Residue Changes in a Nanobody Against an Hpt Domain-Containing Protein

The target is an Hpt domain-containing protein from Pseudomonadota, possibly one domain of a longer chain: MTREVIALFRTDAVLRLDAIGEAIRSDDAQALSWASHALVGAAGNVGAVAMQSVGMALETHAKTGVVPVNATQQLERLRGYWEKTRAVLDNWL

The starting binder is a nanobody of 122 residues, numbered here sequentially along the chain: QVQLVESGGGLVQAGGSLRLSCAASGLTFRYYDLGWFRQAPGKEREFVAAILGTGYTYYADSVKGRFTISRDNSKNTQYLQMNSLKPEDTAVYYCAASDNFILLVLGGADYWGQGTQVTVSS

The two are predicted to dock like this:
Amino acid sequence: MTREVIALFRTDAVLRLDAIGEAIRSDDAQALSWASHALVGAAGNVGAVAMQSVGMALETHAKTGVVPVNATQQLERLRGYWEKTRAVLDNWL
Amino acid sequence: QVQLVESGGGLVQAGGSLRLSCAASGLTFRYYDLGWFRQAPGKEREFVAAILGTGYTYYADSVKGRFTISRDNSKNTQYLQMNSLKPEDTAVYYCAASDNFILLVLGGADYWGQGTQVTVSS
């Protein structure tokens, strides 16, 4: 929507994706849950529904106390959706 | 129940410094994005600074270079160091917390403190 929201989202998304990666590497389900939750909120602010959907699945699984076996694959999907979303948002600038 | 309590406000001469603190109860700051807002009489509340759970900091242009936000998760506290204070910094300063960084910056925080008065005299 606004240039400020787009700029904030670009920064926020990168930080949250990195936090998800760190949570997976450290096998930390609580950290994964919180980072996924934050990503879902960030994605929701800009209507990035694919990112939001994968983030919600990661958050839901992490809340059971385990890092999902497919978490690395889901993070790769998130990063791919992020690149597509960023390309679209950059055309707004 | 969540309470955010600011402290450290007061009267200071222009060019001086103050450090504000905000301590939380009922909420663990570690997993929240934190911020400071301020409101001068007759004006809208405005964003001052934010610090994400990751440690990333973001500042309003009017305070950039003069103010520093920080957090100490072990004390469940955030801080705002205010240097080179100007009369236009006079306001009530509010602590804020949210799990949504963009909404925090836009003034949509989930939790707010009661405010602490900062007065900068010339």

Hpt domains are best known for relaying phosphate groups through a histidine in bacterial signaling. The structures and outcomes below all come from computation; no experiment has tested them.

The modelled site is a largely helical surface with several characters. Target residues L8 and F9 offer a greasy patch, and T11 and L15 lie close by. Target R16 supplies positive charge, target W34 and H37 are aromatic, and target N45 is polar. In the starting binder, CDR1 places Y31 against target Q30 and W34, and D33 in a salt bridge with target R16. From CDR2, L52 lies on target R16, Y56 on target T11 and L15, and Y58 on target L8. CDR3 contributes D99, hydrogen-bonded to target H37, and N100, hydrogen-bonded to target N45, while F101, I102 and V105 cover the greasy patch. This binder is the first reference, and each variant is compared with the best design up to that point.

The first variant carried T54Y. T54, in CDR2, made only slight contact with target L15. The predicted effect of T54Y on binding, judged against the reference, was a large reduction, and the reference was unchanged. The model settled on no dependable placement for the variant, so no new contacts can be read. Tyrosine is much larger than threonine, and the added bulk may have been hard to accommodate.

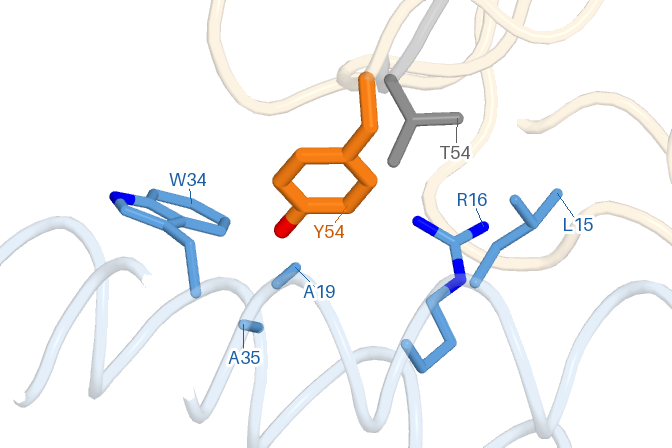
Close-up of T54Y, with the old side chain in gray, the new one in orange and target residues L15, R16, A19, W34 and A35 in blue. Dashes in these pictures mark polar contacts in a single prediction; only those that persist from model to model count as bonds in the text.

The next variant combined T54W/N100A/I102Q. T54 grazed target L15, N100 in CDR3 hydrogen-bonded to target N45, and I102 in CDR3 lay against target L8, F9 and N45. This triple variant was predicted to underperform the reference by a wide margin, and it was set aside. Its pose was again unreliable. Alanine cannot replace the side-chain hydrogen bond of N100, which may have contributed, but the three effects cannot be separated.

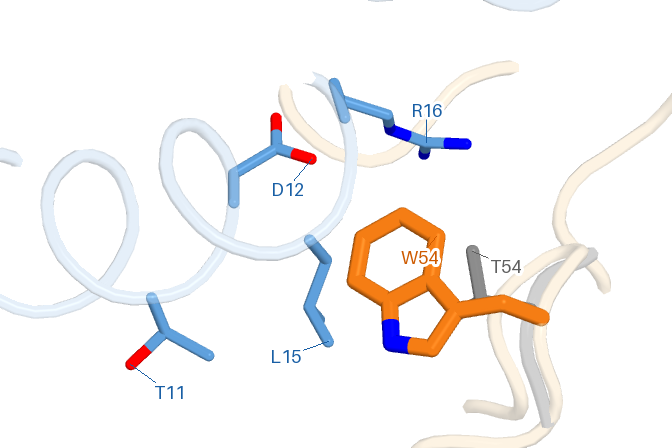
Close-up of T54W, laid onto the earlier design's pose, with target residues T11, D12, L15 and R16.

I102D was then tried alone, at the CDR3 isoleucine resting on target L8, F9 and N45. Per the model, binding moved sharply downward relative to the reference, which stayed as it was. No trustworthy pose emerged. A likely reason is that aspartate brings a negative charge to a largely greasy patch.

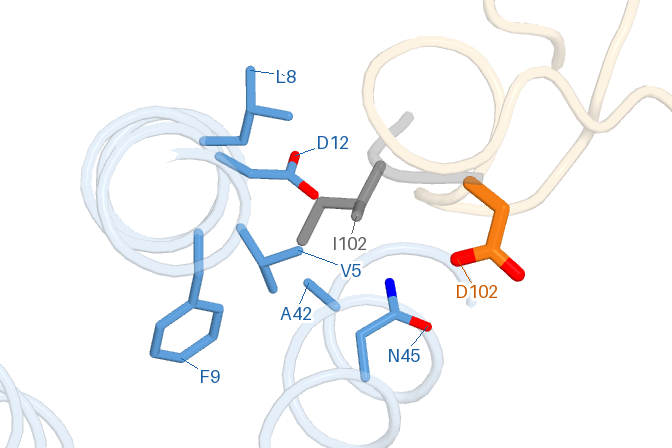
Close-up of I102D, laid onto the earlier design's pose, with target residues V5, L8, F9, D12, A42 and N45.

R30N changed a CDR1 residue with no steady contact to the target. The calculations indicated that it favored complex formation, and R30N was carried into the reference. The new asparagine had no steady contact either, so the contacts do not explain the gain.

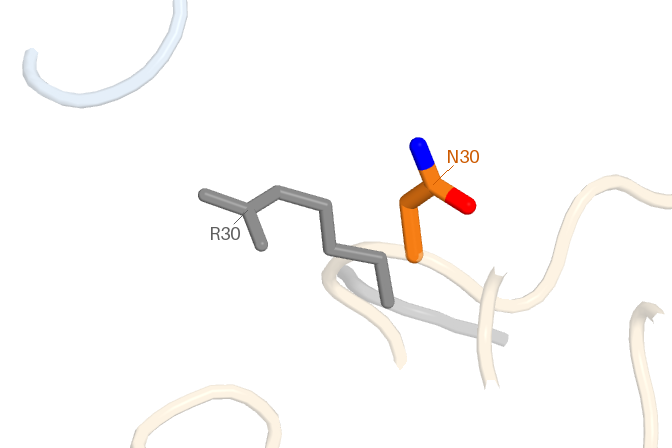
Close-up of R30N, where no target residue is near enough to be drawn.

G53D altered a CDR2 glycine that also lacked a steady partner on the target. With this change, affinity for the target was predicted to increase, and G53D joined R30N in the reference. D53 formed a salt bridge with target R16. The pairing of opposite charges probably accounts for the improvement.

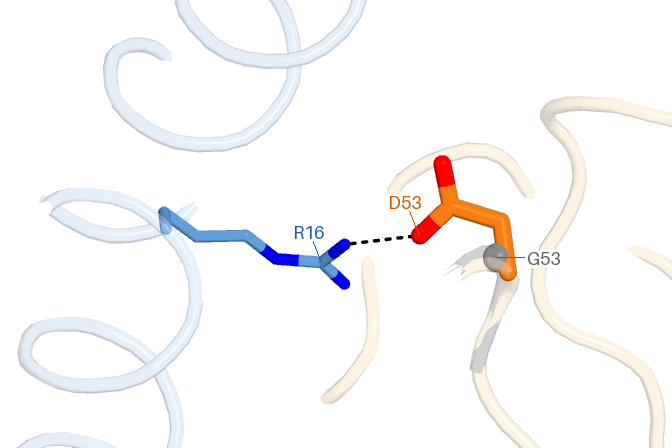
Close-up of G53D, with target residue R16.

The following variant joined D33N/Y56L/V105I. D33 in CDR1 held a salt bridge with target R16, Y56 in CDR2 lay over target T11 and L15, and V105 in CDR3 touched target L8. Under these changes, predicted affinity went down steeply, and none was kept. The model gave no pose firm enough to interpret. Asparagine lacks the charge needed for the salt bridge, which may be part of the cause, though the variant does not isolate it.

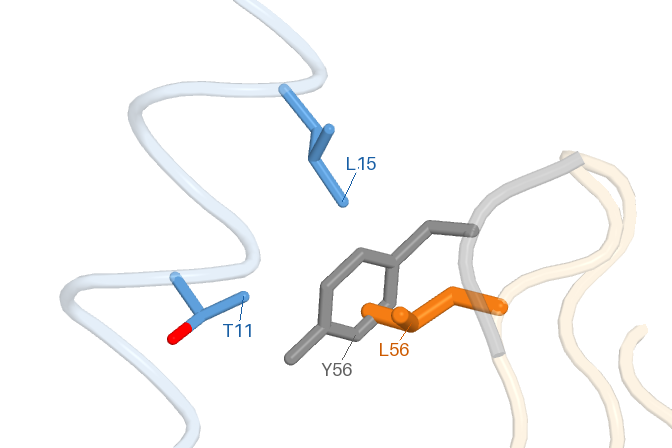
Close-up of Y56L, with target residues T11 and L15.

T54Y was repeated on the improved reference, where T54 lightly touched target L15, R16 and A19. The predicted effect on binding, judged against this reference, was again a large reduction, and T54 was retained. The binding pose was once more uncertain. The outcome is consistent with a poor tolerance for bulk here.

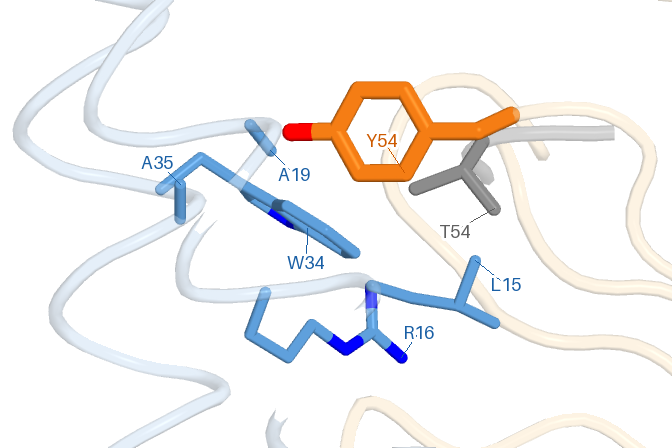
Close-up of T54Y on the improved reference, with target residues L15, R16, A19, W34 and A35.

Another variant carried D53R/Y58K/G108E. D53 was in its salt bridge with target R16, Y58 in CDR2 lay against target L8, and G108 in CDR3 had no steady contact. This variant was predicted to fall far short of the reference in binding the target, and the reference stood. No reliable complex was modelled. Arginine at 53 would set positive charge near positive charge, a plausible contributor among three changes.

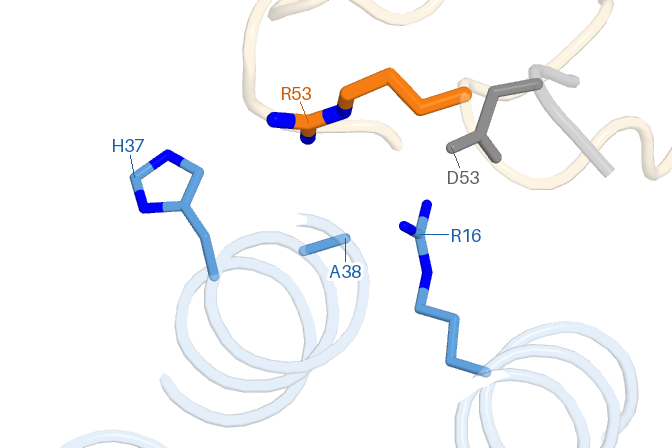
Close-up of D53R, with target residues R16, H37 and A38.

T28D/D53Q/L103R came next. T28 in CDR1 had no steady contact, D53 held its salt bridge with target R16, and L103 in CDR3 only brushed target N45. Per the model, binding moved upward relative to the reference, and all three changes were carried forward. Q53 hydrogen-bonded to target R16 and to the backbone of target W34, D28 came near target W34, and R103 found no steady partner. Elsewhere, N30 gained contact with target W34 and Y31 with target S33 and H37, while V105 lost target L8. The second hydrogen bond of Q53 may help offset the lost salt bridge, but credit cannot be divided among the three.

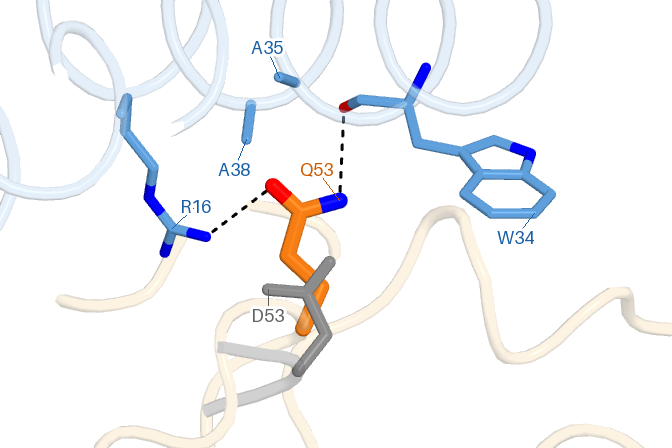
Close-up of D53Q, with target residues R16, W34, A35 and A38.

T54Y was then placed on this new reference, where T54 still made slight contact with target L15, R16 and A19. The calculations indicated that it strongly disfavored complex formation, and it was dropped. This time the contacts could be read: Y54 lay against target A19 and A35 and hydrogen-bonded to the backbone of A35. These added contacts do not explain the loss; strain from fitting the larger ring is one possibility.

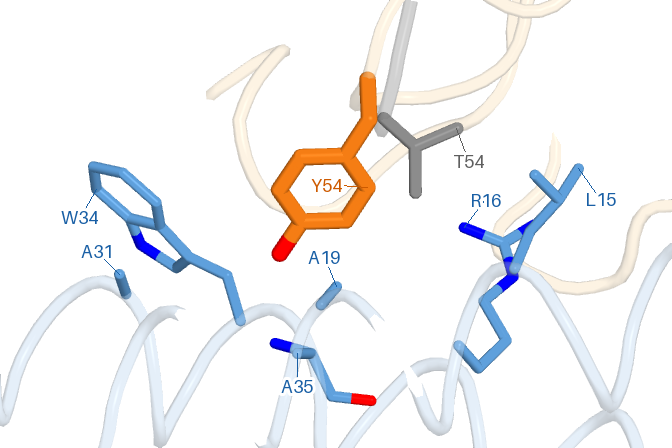
Close-up of T54Y on the newer reference, with target residues L15, R16, A19, A31, W34 and A35.

N30Y/L52D/T54W changed three residues around the same region. N30 in CDR1 rested on target W34, L52 in CDR2 on target R16, and T54 lightly on target L15, R16 and A19. With all three in place, affinity for the target was predicted to decrease greatly, and the reference was kept. The model offered no dependable pose. Two of the new side chains are much larger than those they replaced, so crowding may be involved, but no single change can be blamed.

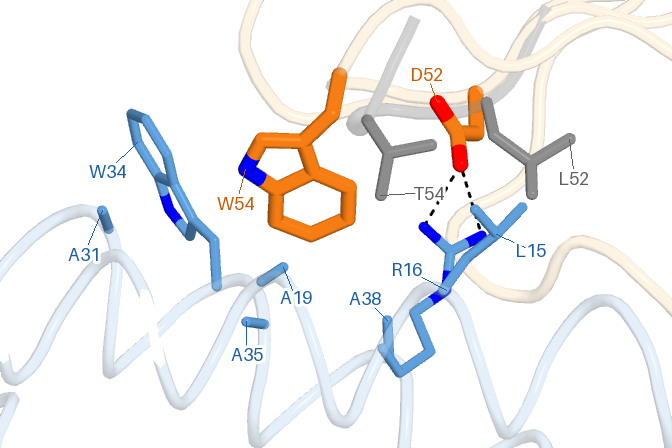
Close-up of T54W and L52D, with target residues L15, R16, A19, A31, W34, A35 and A38.

L34V was a conservative change in CDR1, at a residue without steady target contact. Under L34V, predicted affinity held about steady, and the reference kept L34. V34 likewise had no steady contact. Two similar greasy side chains away from the target would be expected to behave alike.

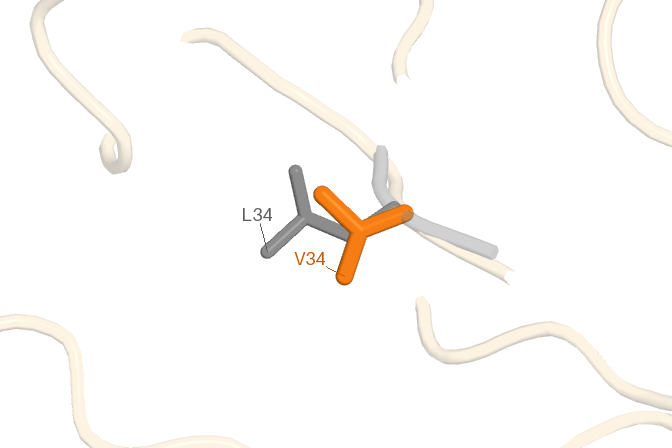
Close-up of L34V, where no target residue is near enough to be drawn.

Y58F tested the hydroxyl group of Y58, which in this reference hydrogen-bonded to target E4 while the ring lay against target L8. The predicted effect on binding, judged against the reference, was a large reduction, so Y58 remained. F58 kept its contact with target L8 but lost the hydrogen bond to E4. Because phenylalanine differs from tyrosine only by that hydroxyl, the missing bond is the likeliest reason.

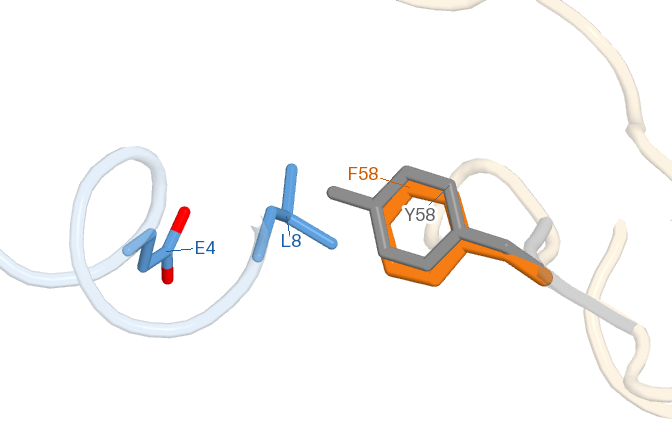
Close-up of Y58F, with target residues E4 and L8.

L52I exchanged one branched greasy side chain for another at the CDR2 position resting on target R16. The variant was predicted to perform about as well as the reference, which was left unchanged. I52 kept target R16 and also reached target L15. The similar size and greasiness of the two residues fit this result.

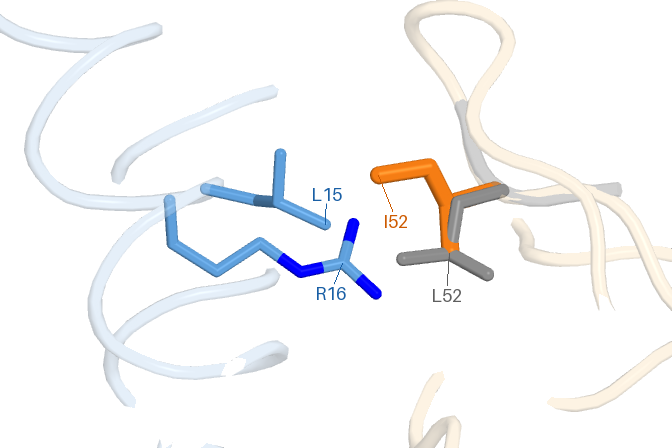
Close-up of L52I, with target residues L15 and R16.

T54V/F101Y/I102M joined one CDR2 change to two in CDR3. T54 made its light contacts with target L15, R16 and A19, F101 lay on target L8 and D12, and I102 on target L8, F9 and N45. Per the model, binding moved far downward relative to the reference, and no change was adopted. The pose was too uncertain to show which contacts survived, and the cause remains unresolved.

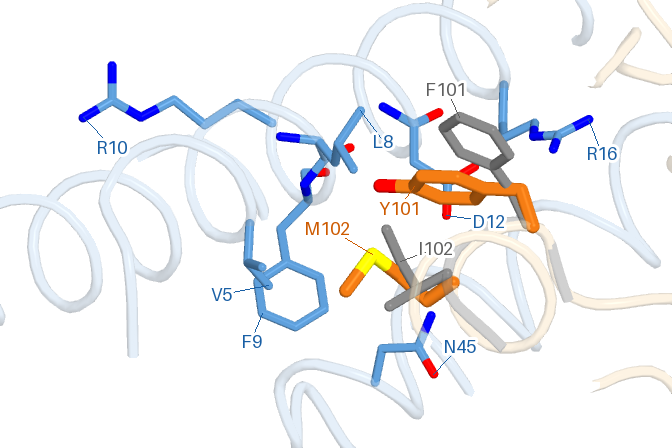
Close-up of I102M and F101Y, laid onto the earlier design's pose, with target residues V5, L8, F9, R10, D12, R16 and N45.

T54Y/Y58F/G108R combined the tyrosine at 54 with the loss of the Y58 hydroxyl and a new charge at G108, which had no steady contact. T54 still only grazed the target, and Y58 still held target E4 and L8. The calculations indicated that this set strongly disfavored complex formation, and the reference stayed. Y54 contacted target L15, R16 and A19 and hydrogen-bonded to the backbone of L15. F58 now lay on target T11, having lost E4 and L8, Y56 also lost T11, and R108 touched nothing steadily. The lost hydrogen bond to E4 probably contributed, as it did when Y58F was tried alone.

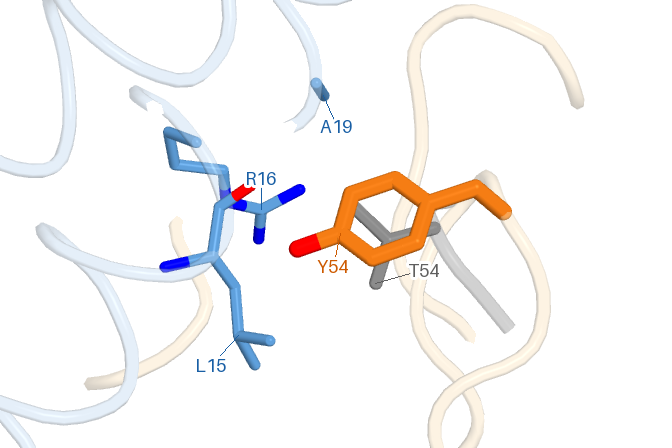
Close-up of T54Y within the triple variant, with target residues L15, R16 and A19.

F29S/L52I/T54Y began from F29, a CDR1 residue without steady contact, L52 on target R16, and the lightly placed T54. For this variant, affinity for the target was predicted to decrease, plainly but less drastically than in many variants above, and the reference was retained. The whole pose shifted. Y54 met target A19, E22, A23 and A31, I52 met target L15 and R16, and Q53 hydrogen-bonded to the backbone of target A31. N30 lost target W34, and Y31 exchanged target S33 and H37 for Q30. Fitting the larger Y54 may have driven the shift, though F29S cannot be excluded.

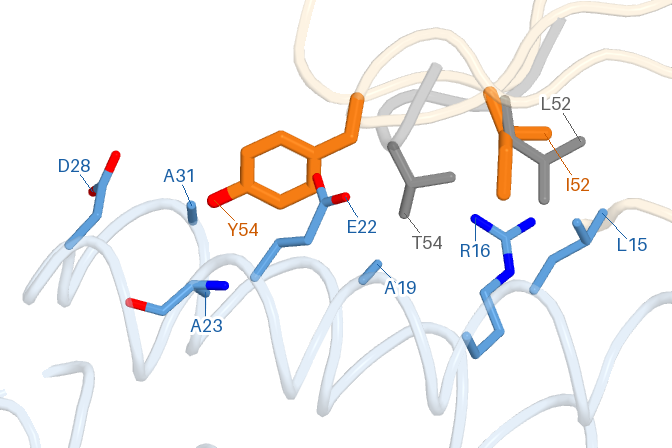
Close-up of T54Y and L52I, with the old binder laid onto the new pose and target residues L15, R16, A19, E22, A23, D28 and A31.

T54K/Y58K/D99S changed the lightly placed T54, Y58 with its contacts to target E4 and L8, and D99 in CDR3, which hydrogen-bonded to and lay against target H37. Under these changes, predicted affinity went down by a large amount, and the reference was not altered. K54 rested on target A19, K58 kept target L8 but not the hydrogen bond to E4, and S99 barely reached target H37. L52 gained target L15, while F101 lost target L8. The loss of hydrogen bonds to both E4 and H37 is a reasonable partial explanation.

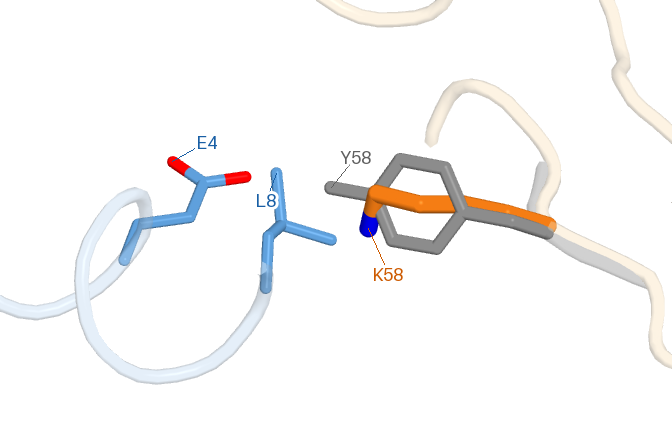
Close-up of Y58K, with target residues E4 and L8.

The best design overall is therefore the reference carrying T28D/R30N/G53Q/L103R relative to the starting binder: QVQLVESGGGLVQAGGSLRLSCAASGLDFNYYDLGWFRQAPGKEREFVAAILQTGYTYYADSVKGRFTISRDNSKNTQYLQMNSLKPEDTAVYYCAASDNFIRLVLGGADYWGQGTQVTVSS

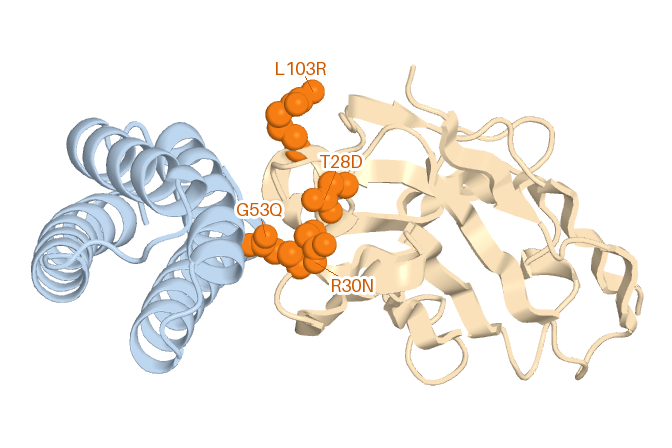
The whole final complex, with the target in pale blue, the binder in pale orange and the side chains that differ from the start as orange spheres.

It was predicted to bind far better than the starting binder, with a confidently modelled interface. For this target, the predictions favor a polar side chain at 53 that can engage target R16: aspartate helped on its own and glutamine within a group, whereas arginine appeared in a failed group. They also favor keeping D33 for its salt bridge with R16, and a greasy leucine or isoleucine at 52. Y58 should keep both its ring, for L8, and its hydroxyl, for E4; this is among the clearest lessons, since Y58F was tested alone. Isoleucine suits 102, where a negative charge alone was harmful; glutamine and methionine were seen only in failed groups.

Position 54 is best left as threonine. Tyrosine failed there alone on three successive references, even when it gained contacts, and tryptophan, valine and lysine failed in company. Asparagine at 30 is favored, although its benefit is unexplained. Y56, D99, N100 and F101 are worth preserving for their modelled contacts, but their changes were tested only in groups, as were T28D and L103R. The broader caution is that extra contacts alone did not predict a better binder; the predictions favor side chains that match the charge, polarity and space of the site.